A binder for this site on MalR, a putative regulatory protein from Fusobacterium mortiferum, has to meet two kinds of surface at once. One is a proline-rich loop offering nonpolar side chains and backbone hydrogen bonds, and the other is a helical region carrying arginines, lysines and aromatic rings. Here an antibody Fv was varied against both, with a script choosing the swaps. All structures and outcomes below were predicted by a structural model and, though plausible, remain unmeasured.

The target: MIDLERKNKYKCSIEYTLSFMGGKWKPIILWHLGTEGIHRYGELKRKLDGITHKMLAQQLKELADDNLIIRKEYPQVPPKVEYSITEKGMGLMEILNLMHKWGQEN

The starting Fv: VH: QVQLVQSGAEVKKPGASVKVSCKASGYTFTDYGLHWVRQAPGQGLEWMGYIMLDNEAKNYHQNFKDRVTMTRDTSISTAYMELSRLRSDDTAVYYCARTNEDAPVSYVFDPWGQGTTVTVSS VL: DIVMSQSPSSLSASVGDRVTITCKSSQSVYDDDDEIDFLAWYQQKPGKSPKLLIYWASYLESGVPDRFSGSGSGTDFTLTISSLQPEDFATYYCQQDVSNITFGQGTKLEIK

The predicted pose of the binder on its target:
Amino acid sequence: MIDLERKNKYKCSIEYTLSFMGGKWKPIILWHLGTEGIHRYGELKRKLDGITHKMLAQQLKELADDNLIIRKEYPQVPPKVEYSITEKGMGLMEILNLMHKWGQEN
Amino acid sequence: QVQLVQSGAEVKKPGASVKVSCKASGYTFTDYGLHWVRQAPGQGLEWMGYIMLDNEAKNYHQNFKDRVTMTRDTSISTAYMELSRLRSDDTAVYYCARTNEDAPVSYVFDPWGQGTTVTVSS
Amino acid sequence: DIVMSQSPSSLSASVGDRVTITCKSSQSVYDDDDEIDFLAWYQQKPGKSPKLLIYWASYLESGVPDRFSGSGSGTDFTLTISSLQPEDFATYYCQQDVSNITFGQGTKLEIK
């Protein structure tokens, strides 16, 4: 369901979209999860050159809070956590594919 | 405010069981795992096991697996640890502890409950 | 289980001192898959629950004063308090979560 209160905070619908997936890292995280599937935390860290642990943890929590990704913890020691994209997150993939295409051509 | 509030002190005889409760507030109960750690008088900390609160999956330390049962009731945001066949060396403070929010991959604990003293004596 | 050995077992220090506490694990606590040292430090005051100070060997938990710092990797770790305050008198524990969860035996810090 659309959160009309959140949507109405923005005059521009692009600003609303960016509140979910904007910034340097969130589009890249979503792109890897959407195109390459489930990742462990460390797999994402290695693919995101230059990201700190603190930044990655914060970005993943925000994406999960927005229901764009799922964090799955496994009942084991050592801890194991995997991330996957949701159906809502997959809804952004057309946009991300266009961003990718532009990047390849320019 | 994130809190874990435990049940009160217990005095038990050898051979009995004890069930300690841990009520969570200030966060979504099922988002984090809950661990149980005990501390004998004047001693260090000993991990007993944990329970995942969204599905009740469990992992018990081998030293306790035959005597411990961890459960939860999501309707009242409360976890339970039951230790059976008590011995005098089970005298300890028993803590529930939640995994922290800051580390996405870790079993480190913040917050802790206030602790429940269990005394086992004949 | 991985044995966590702390040194020293106890020490006395004055307000303003720099204090170091070491923790050695019997096996590496580094996880290759996630590239993390699974090592944490806790403070426990008499009659109170432990309080998390540091996770992943060197990351300060929110709300913890920056006079606390952690360093090390693999098997050898150090907790440092750069300028001891009166409220820092406590017992300090290291913890690993690579193989089960085990704690060091504790280091009791007393203020002279």

Antibody residues are marked HC (heavy chain) or LC (light chain) and numbered sequentially along each chain; unmarked residues belong to the target. Each variant was built on and compared with the baseline, the best design so far, and its swaps were kept only where stated.

The first variant combined HC Tyr50→Thr and HC Met52→Tyr in CDR-H2. Both original residues lay against Pro75; the tyrosine also hydrogen-bonded to the Gln76 backbone, and the methionine touched Glu73. It was a poorer predicted binder. The new tyrosine took over the Pro75 and Gln76 contacts, but threonine held nothing steadily, probably leaving one residue doing the work of two.

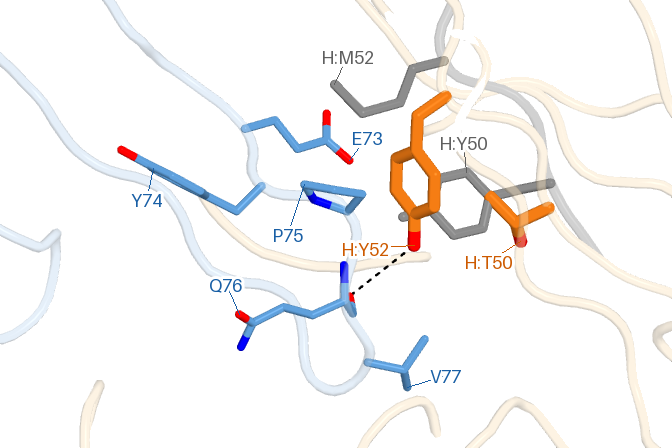
HC Tyr50→Thr and HC Met52→Tyr near Pro75 and Gln76, with old side chains gray, new ones orange and target residues blue. In every panel, a dashed line is a polar contact in that particular model; the text follows the consensus of the predictions, so the two can differ.

In CDR-H3, HC Pro104→Gln replaced a ring that touched Tyr41 and Ala57 while its backbone bonded to Arg71; HC Ser106→Leu changed a residue grazing Pro79. The pair came out behind in the prediction. Glutamine added hydrogen bonds to Arg71 and Tyr83, but HC Val105 lost Pro79 and Val81, suggesting that added bulk disturbed neighboring packing.

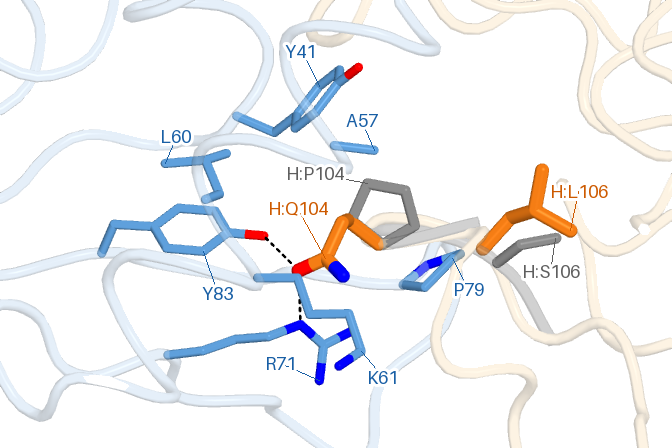
HC Pro104→Gln and HC Ser106→Leu near Tyr41, Arg71, Pro79 and Tyr83.

HC Pro104→Tyr replaced the same proline, alongside LC Asp34→Trp in CDR-L1, where aspartate had paired with Arg40 and bonded to the Gly42 backbone. Predicted binding was poorer. Tyrosine lay against Lys61 and Arg71, while tryptophan covered Tyr41, Pro79 and Val81. HC Val105 again lost Pro79 and Val81, perhaps crowded out.

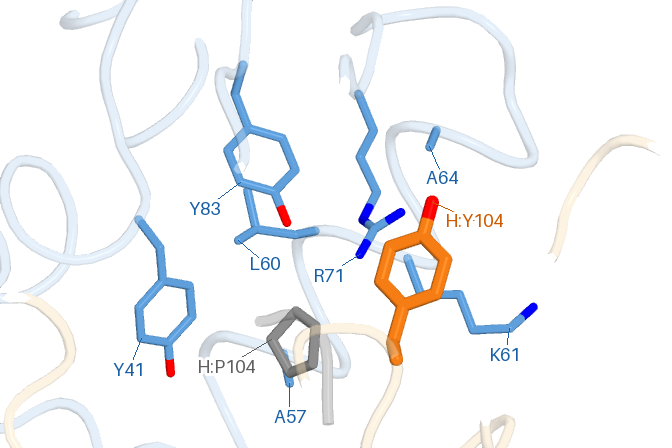
HC Pro104→Tyr among Tyr41, Lys61 and Arg71.

HC Tyr107→Val removed a CDR-H3 residue bonded to the Tyr74 and Gln76 backbones. With it came LC Ile36→Leu, beside Tyr41, and LC Asp97→Tyr, at the target loop's edge. This variant fell behind in the prediction. Valine kept Val77 and Pro79 contacts without the bonds, leucine met His53, and the new tyrosine met Pro79. HC Pro104 also lost its Arg71 bond, so weaker anchoring may have contributed.

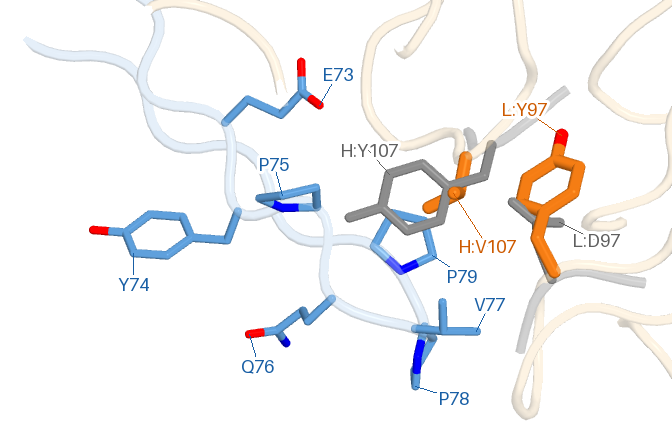
HC Tyr107→Val and LC Asp97→Tyr along the Tyr74–Pro79 loop.

HC Asn55→Ser, LC Val98→Leu and LC Asn100→Ala altered residues that at most brushed Val77 or Pro78. The prediction was essentially unchanged. Leucine settled against Pro78, apparently too peripheral a gain to matter.

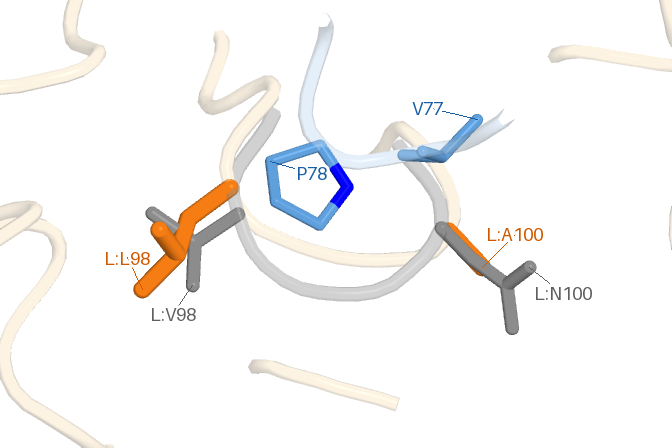
LC Val98→Leu and LC Asn100→Ala beside Val77 and Pro78.

HC Met52→Lys and LC Asp34→Leu, again with LC Val98→Leu, replaced partners of Glu73 and Arg40, respectively. The variant came out about level in the prediction. Lysine bonded to the Glu73 backbone, and LC Leu34 traded the salt bridge for contact with Tyr41 and His53. Gains and losses may have cancelled.

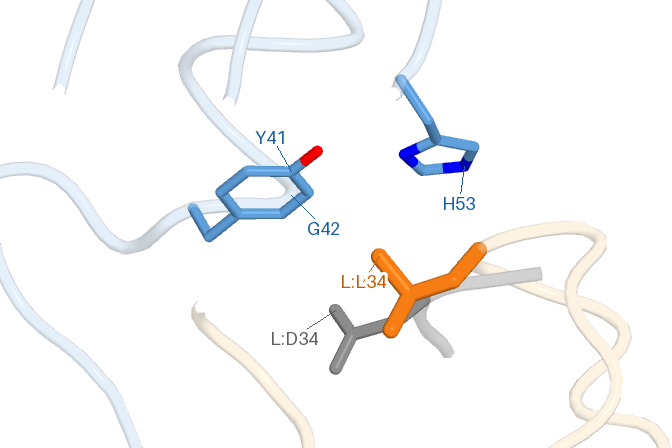
LC Asp34→Leu near Tyr41 and His53, with the old binder overlaid on the new pose.

HC Pro104→Ala, facing Tyr41 and Ala57, was combined with LC Asp33→Glu and LC Asp34→Asn, whose aspartates had both paired with Arg40. This was a better predicted binder and became the baseline. Alanine preserved the proline's contacts and added a backbone bond to Tyr83. The longer glutamate paired with Arg46, while asparagine touched Tyr41 and bonded to Gly42 and His53. A compact residue and better-placed charge plausibly helped, though no swap was isolated.

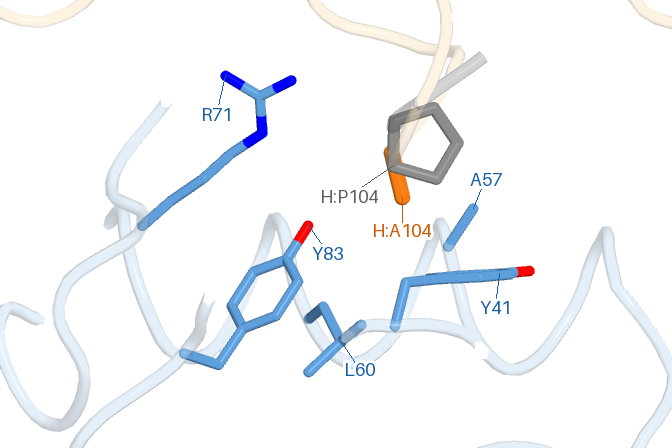
HC Pro104→Ala among Tyr41, Ala57, Arg71 and Tyr83.

HC Met52→Phe changed a residue lying along Glu73, Tyr74 and Pro75. It came with HC Asp54→Ser, which had no steady partner, and LC Ile36→Leu, now beside His53. Predicted binding hardly moved. Phenylalanine and leucine reproduced the old contacts, suggesting tolerance for similar nonpolar groups.

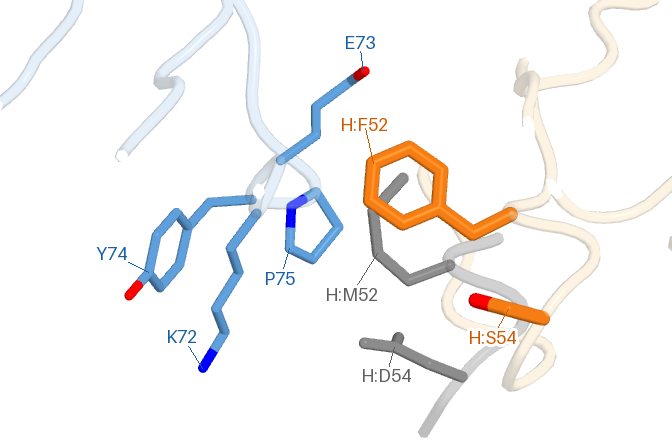
HC Met52→Phe and HC Asp54→Ser near Lys72 through Pro75.

LC Ile36→Leu, at His53, was then paired with HC Glu56→Asp, a CDR-H2 position without steady contact. The variant came out slightly ahead in the prediction, and both swaps were kept. Leucine still touched His53 and aspartate found no partner, so the contacts did not explain the gain.

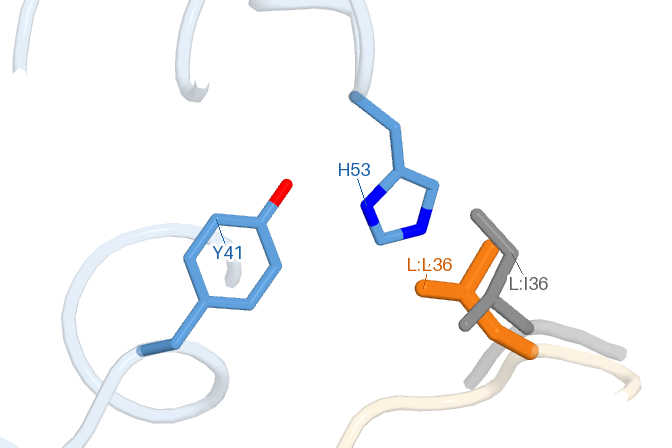
LC Ile36→Leu beside Tyr41 and His53.

LC Asn34→Asp restored a charge beside Tyr41 and Gly42, while LC Asp97→Ser and LC Val98→Asn altered CDR-L3 residues skimming the target loop. The result was a poorer predicted binder. Aspartate regained Arg40, but salt bridges from LC Glu33 to Arg46 and HC Glu101 to Lys61 disappeared, possibly an unfavorable exchange.

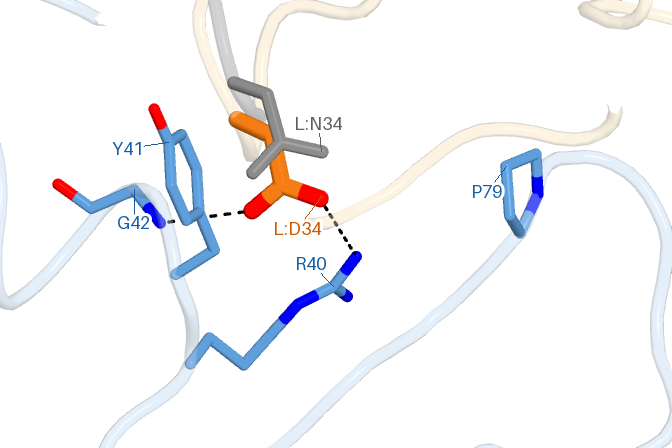
LC Asn34→Asp near Arg40, Tyr41 and Gly42.

LC Asp37→Asn changed a residue without a steady partner, and LC Asn100→Ser one that grazed Val77. The pair came out slightly behind in the prediction. Neither gained contacts, so the cost may have been indirect: LC Glu35 lost its Arg46 salt bridge, and HC Tyr50 switched hydrogen-bond partners.

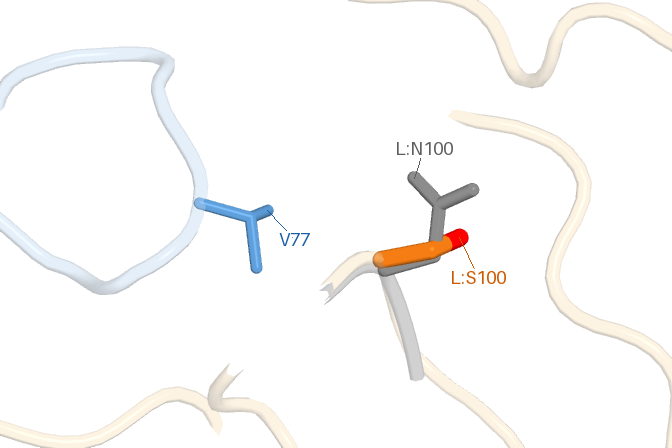
LC Asn100→Ser beside Val77.

LC Asn100→Ser recurred with LC Asp31→Asn, at the fringe of Pro78, and LC Tyr59→Ile, which removed a CDR-L2 ring resting on His53 and Lys54. Predicted binding stayed about the same. Isoleucine retained only Lys54, suggesting that this ring's His53 contact was dispensable.

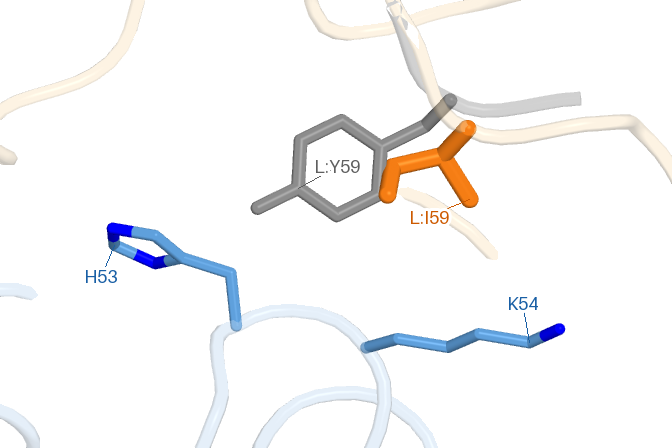
LC Tyr59→Ile beside His53 and Lys54.

HC Asp102→Glu, marginally touching Ala57, accompanied HC Tyr107→Met and LC Asn34→Ala. The tyrosine had bonded to the backbone at Tyr74 and Gln76, and the asparagine at Gly42. This variant was a slightly better predicted binder and became the baseline. Those bonds vanished, but methionine kept Val77 and Pro79, and LC Glu33 took over the Gly42 bond. Flexible nonpolar packing may have sufficed, although credit could not be divided among the swaps.

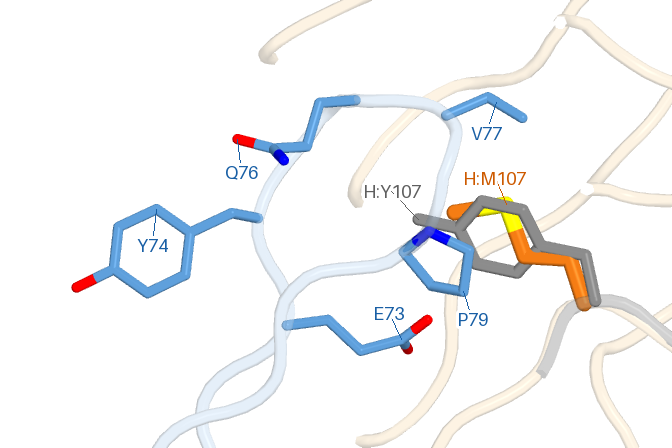
HC Tyr107→Met near Tyr74, Gln76, Val77 and Pro79.

LC Glu35→Asp shortened an acid paired with Arg46, alongside HC Met52→Phe at Glu73 and Pro75 and the peripheral LC Val98→Leu. The prediction put this variant behind. Aspartate lost the salt bridge, and phenylalanine lost Pro75. Since the other two swaps had appeared in neutral variants, the acid's shorter reach was the likelier cause.

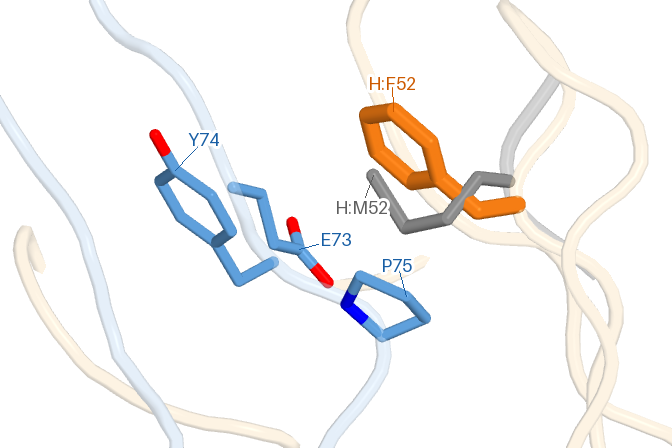
HC Met52→Phe beside Glu73, Tyr74 and Pro75.

HC Asn59→Gly removed a side chain bonded to the Pro75 backbone, and LC Ile101→Leu changed one brushing Val77. The variant held about level in the prediction. Neither replacement made steady contact, but HC Met107 reached Pro75, perhaps compensating.

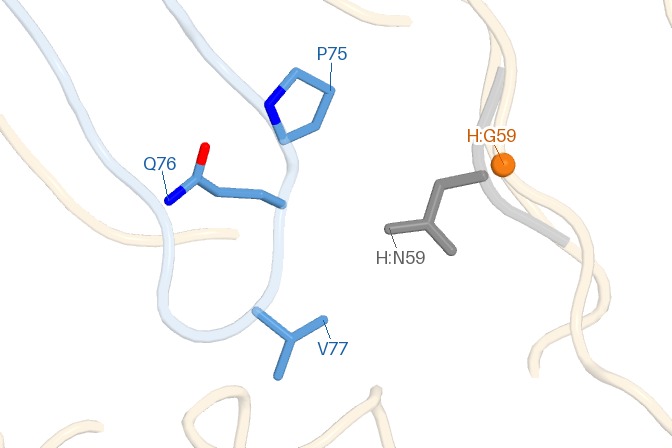
HC Asn59→Gly near Pro75, Gln76 and Val77.

LC Tyr59→Glu replaced the ring on His53 and Lys54, together with LC Val98→Leu near Pro78. Predicted binding was little changed. Glutamate formed a salt bridge with Lys54 and leucine touched Pro78, gains possibly offset as HC Glu101 lost its Lys61 bridge and HC Val105 lost packing.

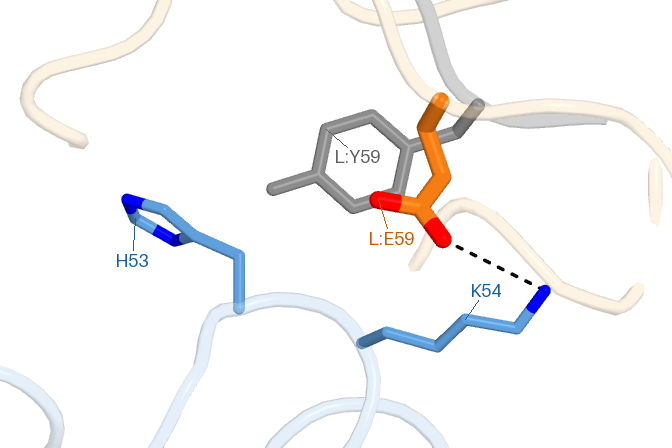
LC Tyr59→Glu beside His53 and Lys54.

HC Met107→Tyr, LC Glu33→Asp and LC Ala34→Asp restored starting residues. Methionine had covered Val77 and Pro79, glutamate had bridged Arg40 and Arg46, and alanine had made only glancing contact. This was a poorer predicted binder. Tyrosine recovered its bonds, but both aspartates paired with Arg40, suggesting that one long acid spanning two arginines served better than two short acids sharing one.

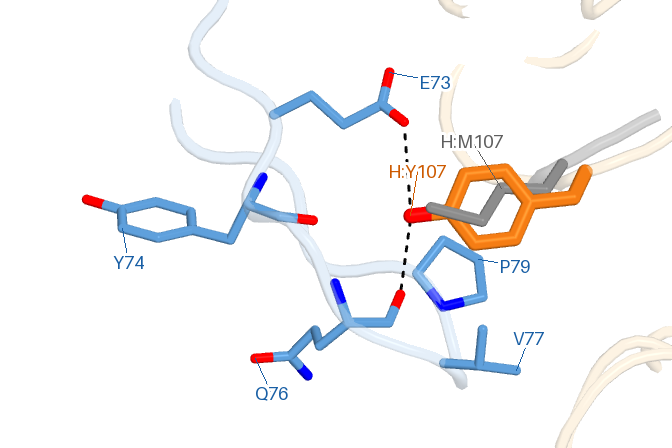
HC Met107→Tyr near Glu73, Tyr74, Gln76 and Pro79.

HC Asn55→Asp and LC Val98→Asn altered, respectively, an unengaged residue and one skimming Val77 and Pro78. The prediction was roughly a tie. Aspartate gained a salt bridge with Lys72, which perhaps only repaid the cost of shedding water.

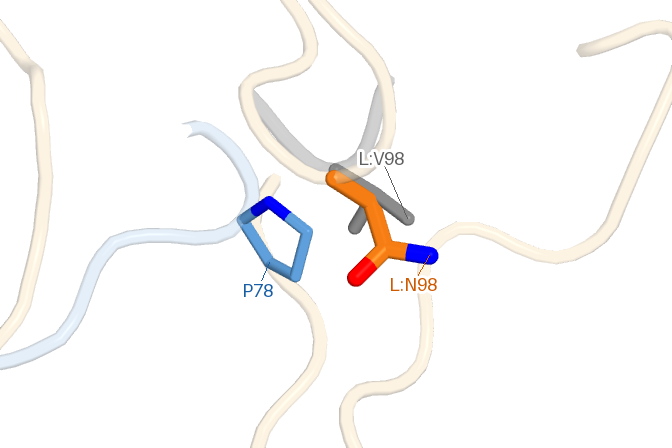
LC Val98→Asn beside Pro78.

The best design carried HC Glu56→Asp, HC Asp102→Glu, HC Pro104→Ala, HC Tyr107→Met, LC Asp33→Glu, LC Asp34→Ala and LC Ile36→Leu. It was a far better predicted binder than the start, with a confidently modelled interface.

Its sequence: VH: QVQLVQSGAEVKKPGASVKVSCKASGYTFTDYGLHWVRQAPGQGLEWMGYIMLDNDAKNYHQNFKDRVTMTRDTSISTAYMELSRLRSDDTAVYYCARTNEEAAVSMVFDPWGQGTTVTVSS VL: DIVMSQSPSSLSASVGDRVTITCKSSQSVYDDEAELDFLAWYQQKPGKSPKLLIYWASYLESGVPDRFSGSGSGTDFTLTISSLQPEDFATYYCQQDVSNITFGQGTKLEIK

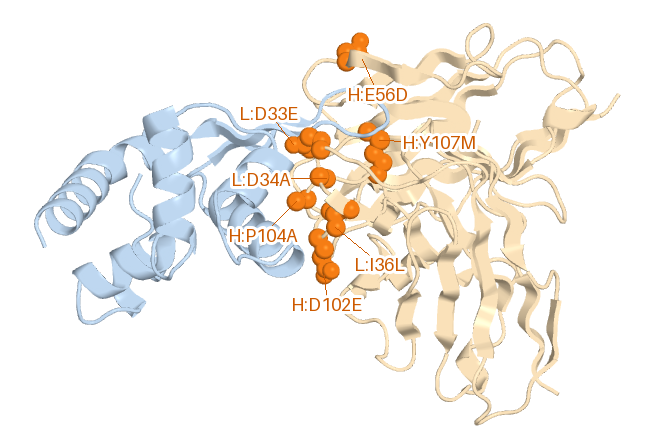
The final complex, with the target pale blue, the binder pale orange and side chains changed from the start as orange spheres.

On the basic patch, the predictions favored long acids: LC Glu33 spanning Arg40 and Arg46, and LC Glu35 reaching Arg46, with a small neutral residue between them. At Tyr41 and Ala57 they favored compact HC Ala104, its backbone bonded to Arg71, beside HC Val105 against Tyr41, Pro79 and Val81. The proline-rich loop was covered by aromatic and nonpolar groups from HC Trp47, HC Tyr50, HC Met52, HC Met107 and LC Phe38, while LC Leu36 and LC Trp56 met His53 and HC Glu101 paired with Lys61.

Variants fared worse in the predictions when they put bulk at HC position 104, shortened either of the two LC glutamates, restored aspartate between them, or placed small branched residues at HC positions 50 or 107. Because swaps always came in groups, these preferences remain inferences. An added hydrogen bond or salt bridge did not by itself signal better predicted binding, especially when established contacts were lost elsewhere.